A phenylalanine on a loop sits at the heart of this binding site, with more aromatic side chains and a methionine nearby and acidic loop residues at the edges. The target is a glyoxalase from Rathayibacter, and the binder is an 83-residue miniprotein that meets it with its first and third helices. All structures and binding outcomes here are computed, not measured.

Target sequence: MAVDSIFVNLPVTDLGRSTAFYTALGWSVNPLFSNEDAACIVASEHVYAMLLVHPFFSTFTSKTIIDAKDEVQALFALSVGSREEVDQLLKRGLEAGGAEPVPVQDLGFMYSRDLEDPDGHIWEFLHMDPAAAEAGPPAS

Starting binder: NFEGEYLTKLLGSMVGPQARVVRGEKQDAENKRILRKLEKLAEEVEEFAESNWSDERIERELKRIFEEAQKVMKMFLAWRKKQ

That phenylalanine is the target's Phe33. Each mutant below is made from the best design so far, the incumbent, and compared with it.

## Positions 14 and 63

What happens on changing methionine 14 to leucine and lysine 63 to methionine? The model finds binding far less likely and cannot place the mutant reliably. In the incumbent, binder Met14 rests against target Met50, Phe56 and Phe60, while binder Lys63 lies against target Leu32. Branched leucine may fit the hydrophobic cluster less well than flexible methionine, but either change could be responsible.

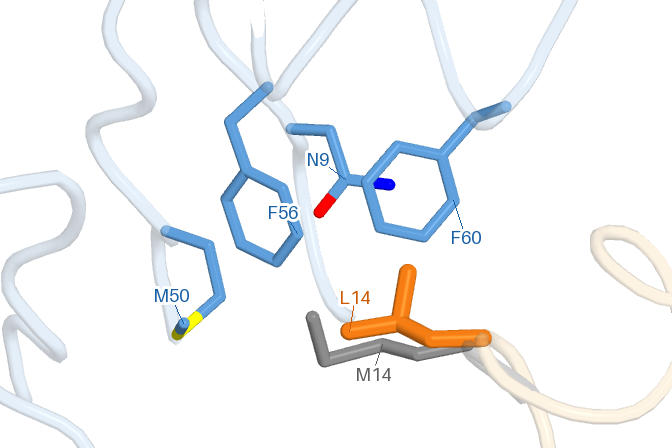
Methionine 14 to leucine, overlaid on the incumbent's pose, with the old side chain gray, the new one orange and target Asn9, Met50, Phe56 and Phe60 blue. The close-ups each come from a single predicted structure, whose polar contacts are dashed; some don't hold up in repeat predictions, and the text doesn't count them.

## Position 70

How does glutamine 70 to phenylalanine fare? Predicted binding becomes much less likely, with no dependable pose. This third-helix glutamine hydrogen-bonds to target Asn35 and touches target Phe56. A phenyl ring cannot make that bond and may be too bulky beside the polar loop.

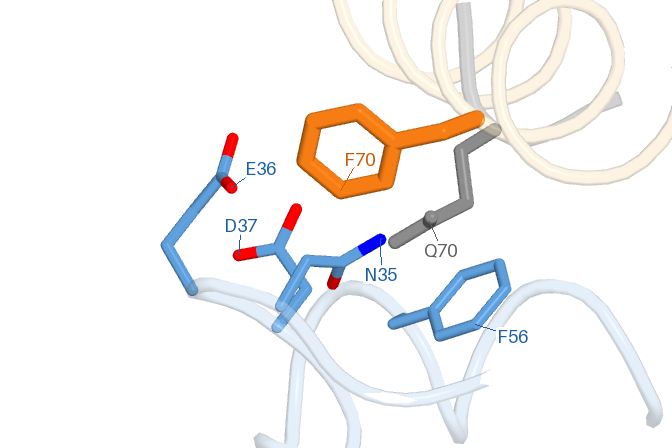
Glutamine 70 to phenylalanine, overlaid on the incumbent's pose near target Asn35, Glu36, Asp37 and Phe56.

## Position 21

What about valine 21 to asparagine, in the first helix? This mutant is far less likely to bind, by the model. Valine sits against target Phe60 and Thr61, whereas asparagine yields no trustworthy complex. A polar amide is probably a poor partner for the aromatic ring.

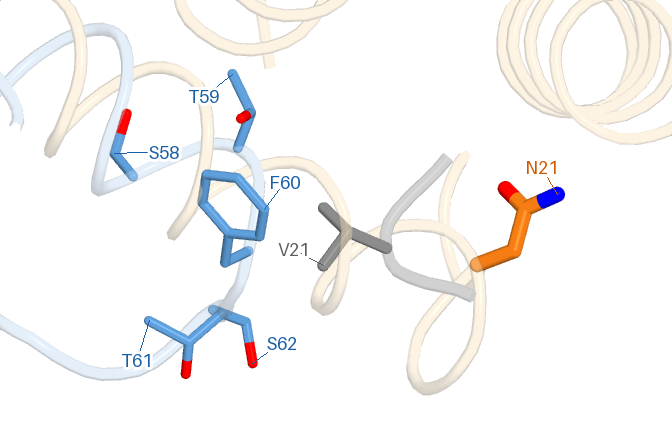
Valine 21 to asparagine, overlaid on the incumbent's pose beside target Thr59, Phe60 and Thr61.

## Positions 6 and 17

What comes of pairing tyrosine 6 to methionine with proline 17 to arginine? The model rates binding far more likely, and both changes carry forward. Binder Tyr6 touched target Phe7 and Tyr48 and hydrogen-bonded to Asn30; methionine keeps only the Tyr48 contact. Binder Arg17 leans on target Phe60, which proline merely grazed.

Elsewhere, binder Phe66 gains target Ala38, while binder Leu7 and Met14 lose target Leu32 and Phe56, respectively. Proline lacks the backbone NH that helical hydrogen bonds need, so removing it plausibly steadies the first helix, though neither change is tested alone.

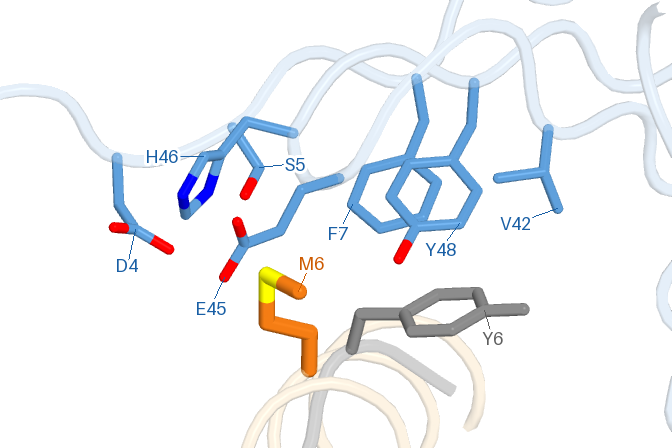
Tyrosine 6 to methionine, with target residues including Phe7, His46 and Tyr48.

## Position 66

Does phenylalanine 66 to leucine make a difference? Binding is far less likely in the prediction, and no convincing pose emerges. The incumbent's ring reaches from the third helix to target Phe33, Ala38 and Phe56. Leucine is also hydrophobic, so the ring's size and flat shape may be what count.

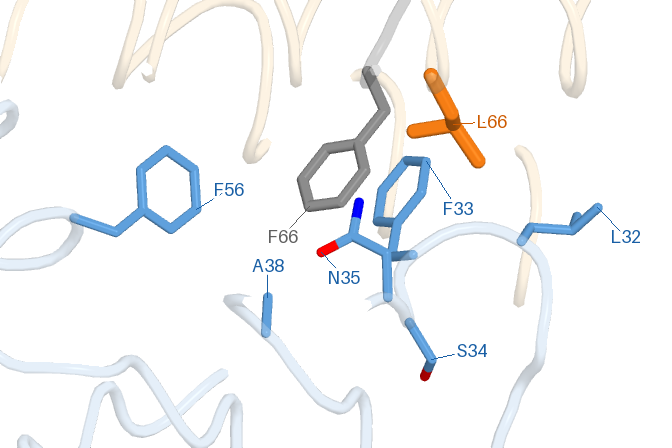
Phenylalanine 66 to leucine, overlaid on the incumbent's pose among target Phe33, Ala38 and Phe56.

## Position 21 again

Where does valine 21 to glutamine lead? To a design the model considers less likely to bind. Glutamine hydrogen-bonds to the backbone of target Ser58 but gives up valine's contacts with Phe60 and Thr61. The new bond apparently does not repay the lost packing.

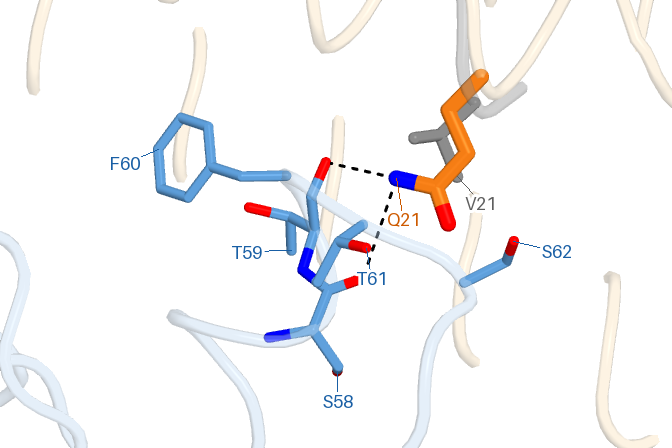
Valine 21 to glutamine, beside target Ser58, Phe60 and Thr61.

## Position 73

What does methionine 73 to alanine do? It makes binding more likely, by the model, and this mutant becomes the incumbent. Methionine touched target Thr59, while alanine touches both Thr59 and Phe56. Binder Met14 also regains target Phe56, and binder Phe76 meets target Thr59. A small, helix-friendly side chain may let the third helix settle closer to the target's helix.

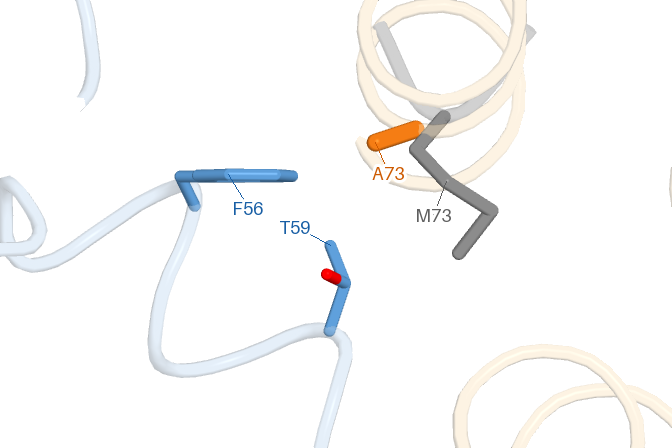
Methionine 73 to alanine, facing target Phe56 and Thr59.

## Position 66 again

And phenylalanine 66 to serine? The computed verdict is that binding is less likely. Serine retains target Phe33 but loses Ala38 and Phe56, although binder Gln70 picks up packing against target Asn35 and Asp37. As with leucine, the missing ring seems the likely cost. The contacts do not explain why serine's setback is milder, and the two mutants come from different incumbents.

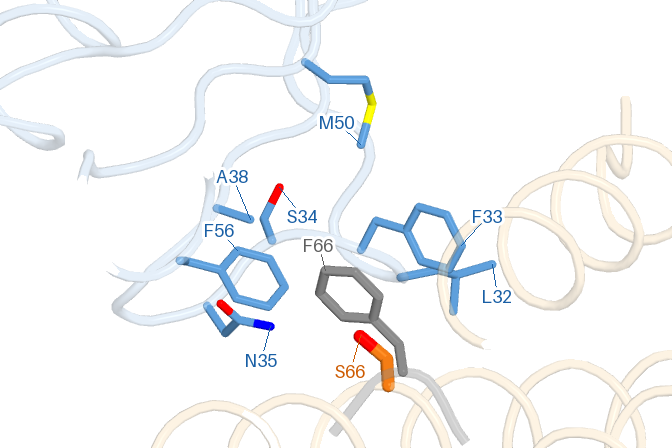
Phenylalanine 66 to serine, among target Phe33, Ala38, Met50 and Phe56.

## Position 7

How does the first helix take leucine 7 to lysine? The mutant is predicted to be less likely to bind. Lysine keeps leucine's contact with target Phe33 and adds Leu32, while binder Met14 loses target Phe56. Placing a charge beside two oily side chains may cost more than the extra contact earns.

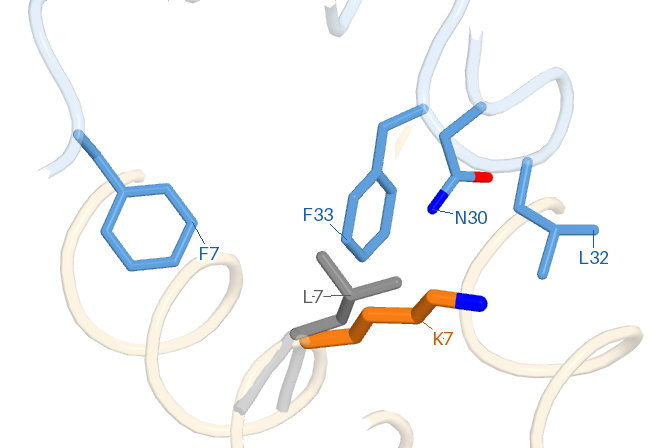
Leucine 7 to lysine, near target Phe7, Asn30, Leu32 and Phe33.

## Position 2

What follows from phenylalanine 2 to proline? The modelled chance of binding is about the same, so the incumbent stays. Neither residue holds a lasting contact with the target, though binder Gln70 gains a hydrogen bond to target Asp37. Proline is probably tolerated because a helix's first turn does not need its backbone NH.

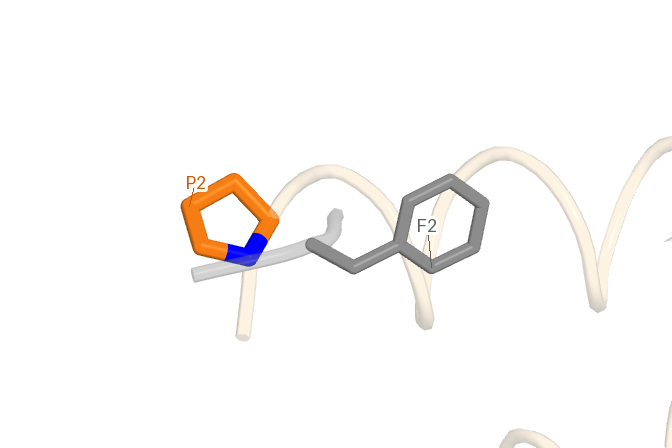
Phenylalanine 2 to proline, with the old binder overlaid on the new pose and no target residue close enough to draw.

## Position 67

Does glutamate 67 to lysine shift the prediction? Hardly: binding is about as likely as before, and the change is not kept. This third-helix glutamate only brushes target Asn35, and lysine finds no regular partner, which may be why reversing the charge matters so little. The bond from binder Gln70 to target Asp37 appears here too.

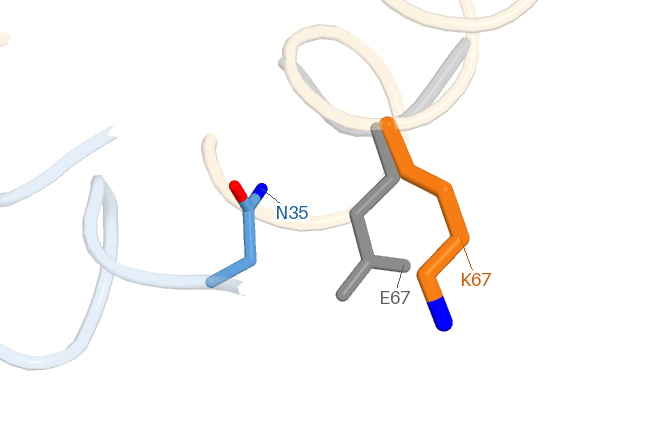
Glutamate 67 to lysine, near target Asn35.

## Positions 21 and 80

How do valine 21 to threonine and arginine 80 to leucine work out together? By the model, they leave the design less likely to bind. Threonine trades valine's packing against target Phe60 and Thr61 for a contact with Thr59 and hydrogen bonds to the backbone of all three. Leucine loses the bond from binder Arg80 to the backbone of target Ser58 and makes no lasting contact. The result fits the other polar replacements of binder Val21, but the arginine's loss could also explain it.

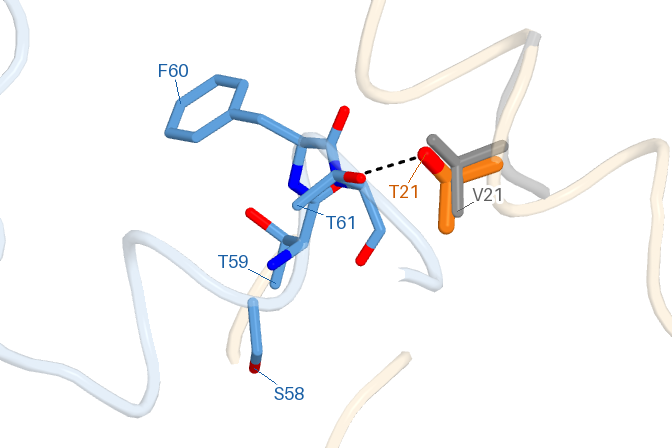
Valine 21 to threonine, beside target Ser58, Thr59, Phe60 and Thr61.

## Position 2 again

What is the effect of phenylalanine 2 to lysine? The predicted likelihood of binding barely moves, and the incumbent stands. Where phenylalanine had no consistent partner, lysine forms a salt bridge with target Glu45, and binder Gln70 again bonds to target Asp37. Water competes for exposed charges, which may explain the lack of benefit.

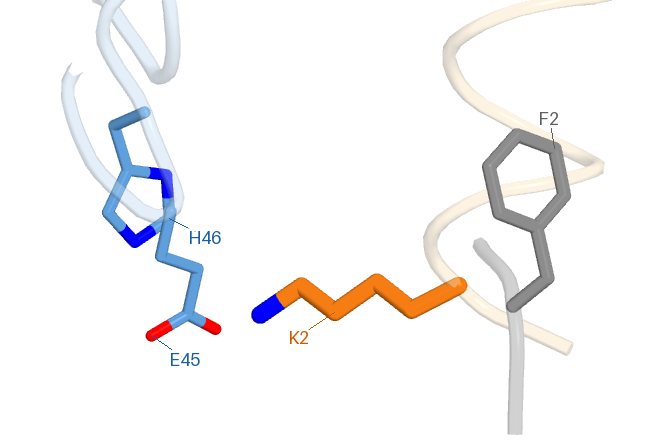
Phenylalanine 2 to lysine, with the old binder overlaid on the new pose near target Glu45 and His46.

## Position 69

What about alanine 69 to leucine, in the third helix? This mutant is more likely to bind, by the model, and takes over as incumbent. Alanine made no sustained contact, but leucine reaches target Phe60. Binder Met14 and Phe66 both gain target Met50, and binder Gln70 exchanges its contact with target Phe56 for a hydrogen bond to Asp37. The larger side chain seems to fill a gap beside the hydrophobic cluster.

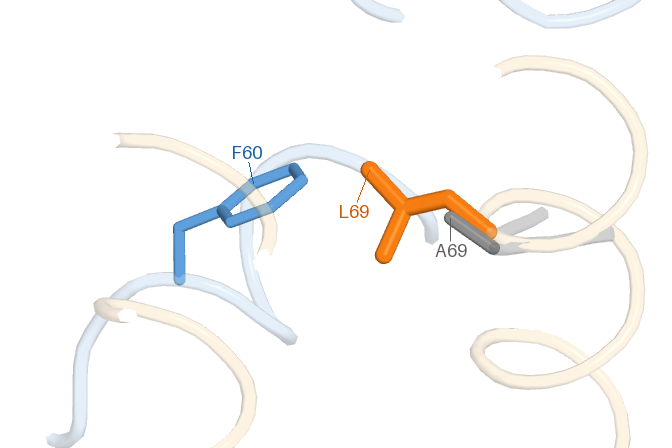
Alanine 69 to leucine, next to target Phe60.

## Position 18

How does glutamine 18 to threonine compare? The model sees roughly the same chance of binding, so glutamine stays. It hydrogen-bonds to target Thr59 and lies against Thr59 and Phe60, both of which the shorter threonine scarcely reaches. Binder Leu69 also loses target Phe60, and binder Gln70 loses target Asp37. New contacts from binder Met6, Leu7 and Lys9 to target His46, Asn30 and Phe7, respectively, may compensate.

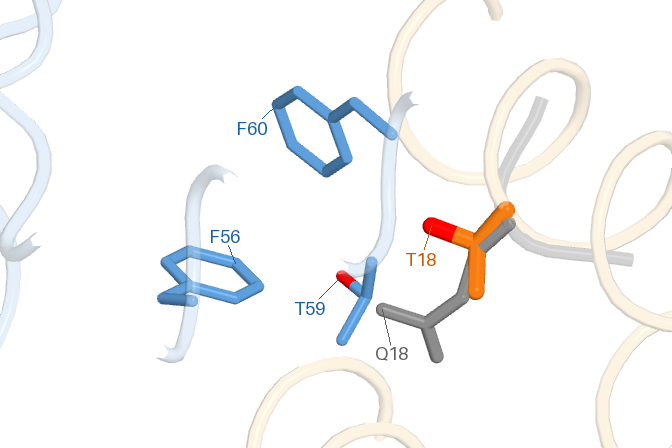
Glutamine 18 to threonine, near target Phe56, Thr59 and Phe60.

## Positions 10 and 11

What happens with leucine 10 to isoleucine plus leucine 11 to isoleucine? Binding is computed to be about equally likely, and neither change is kept. Binder position 10 holds target Phe7 and Met50 while swapping Phe33 for Tyr48, and position 11 stays on target Phe33.

Binder Leu69 and Gln70 gain target Phe56, and binder Arg80 bonds to the backbone of target Thr61, while binder Met14 and Gln70 lose packing against target Met50 and Asp37, respectively. This patch appears to accept either hydrophobic shape.

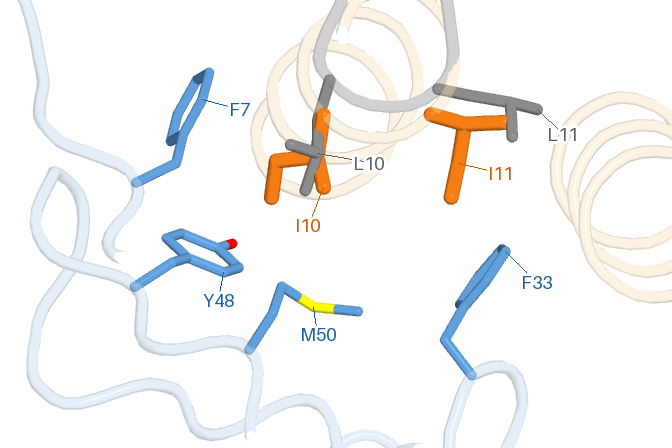
Leucine 10 to isoleucine and leucine 11 to isoleucine, against target Phe7, Phe33, Tyr48 and Met50.

## What the target wants

The best design overall combines tyrosine 6 to methionine, proline 17 to arginine, methionine 73 to alanine and alanine 69 to leucine. By the model, it is far more likely to bind than the starting design.

Final binder: NFEGEMLTKLLGSMVGRQARVVRGEKQDAENKRILRKLEKLAEEVEEFAESNWSDERIERELKRIFEELQKVAKMFLAWRKKQ

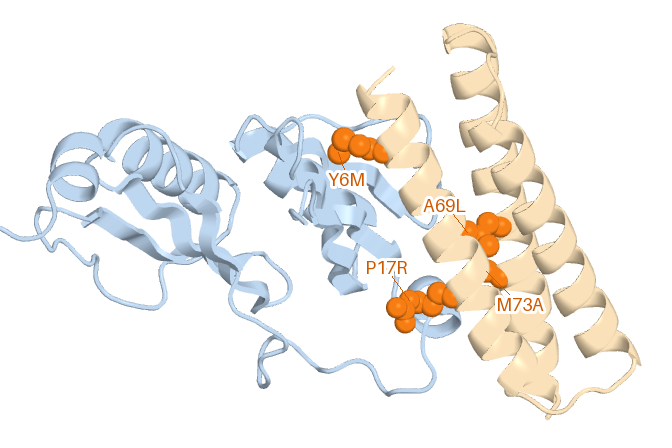
The whole final complex, with the target pale blue, the binder pale orange and the side chains that differ from the start as orange spheres.

The predictions favor a hydrophobic face spread over two helices. Binder Leu7, Leu10, Leu11 and Met14 cover target Phe7, Phe33, Met50 and Phe60, with isoleucine acceptable at 10 and 11 together. Binder position 66 does best with an aromatic ring spanning target Phe33 and Phe56. Along the target's helix, size appears to matter: the binder is best served by valine at 21, leucine at 69 and a small alanine at 73. Binder Met6 and Arg17 are favored as a pair.

Around that core, the preferred design keeps polar partners. Binder Gln70 bonds to target Asn35 and Asp37, binder Lys74 pairs with target Glu36 and Asp37, and binder Arg80 reaches the target's backbone, though Lys74 is never varied and Arg80 never alone. The changes tried at binder positions 2, 18 and 67 make little difference. The predictions argue against lysine at 7, polar side chains at 21, phenylalanine at 70, losing the ring at 66, and combining leucine at 14 with methionine at 63.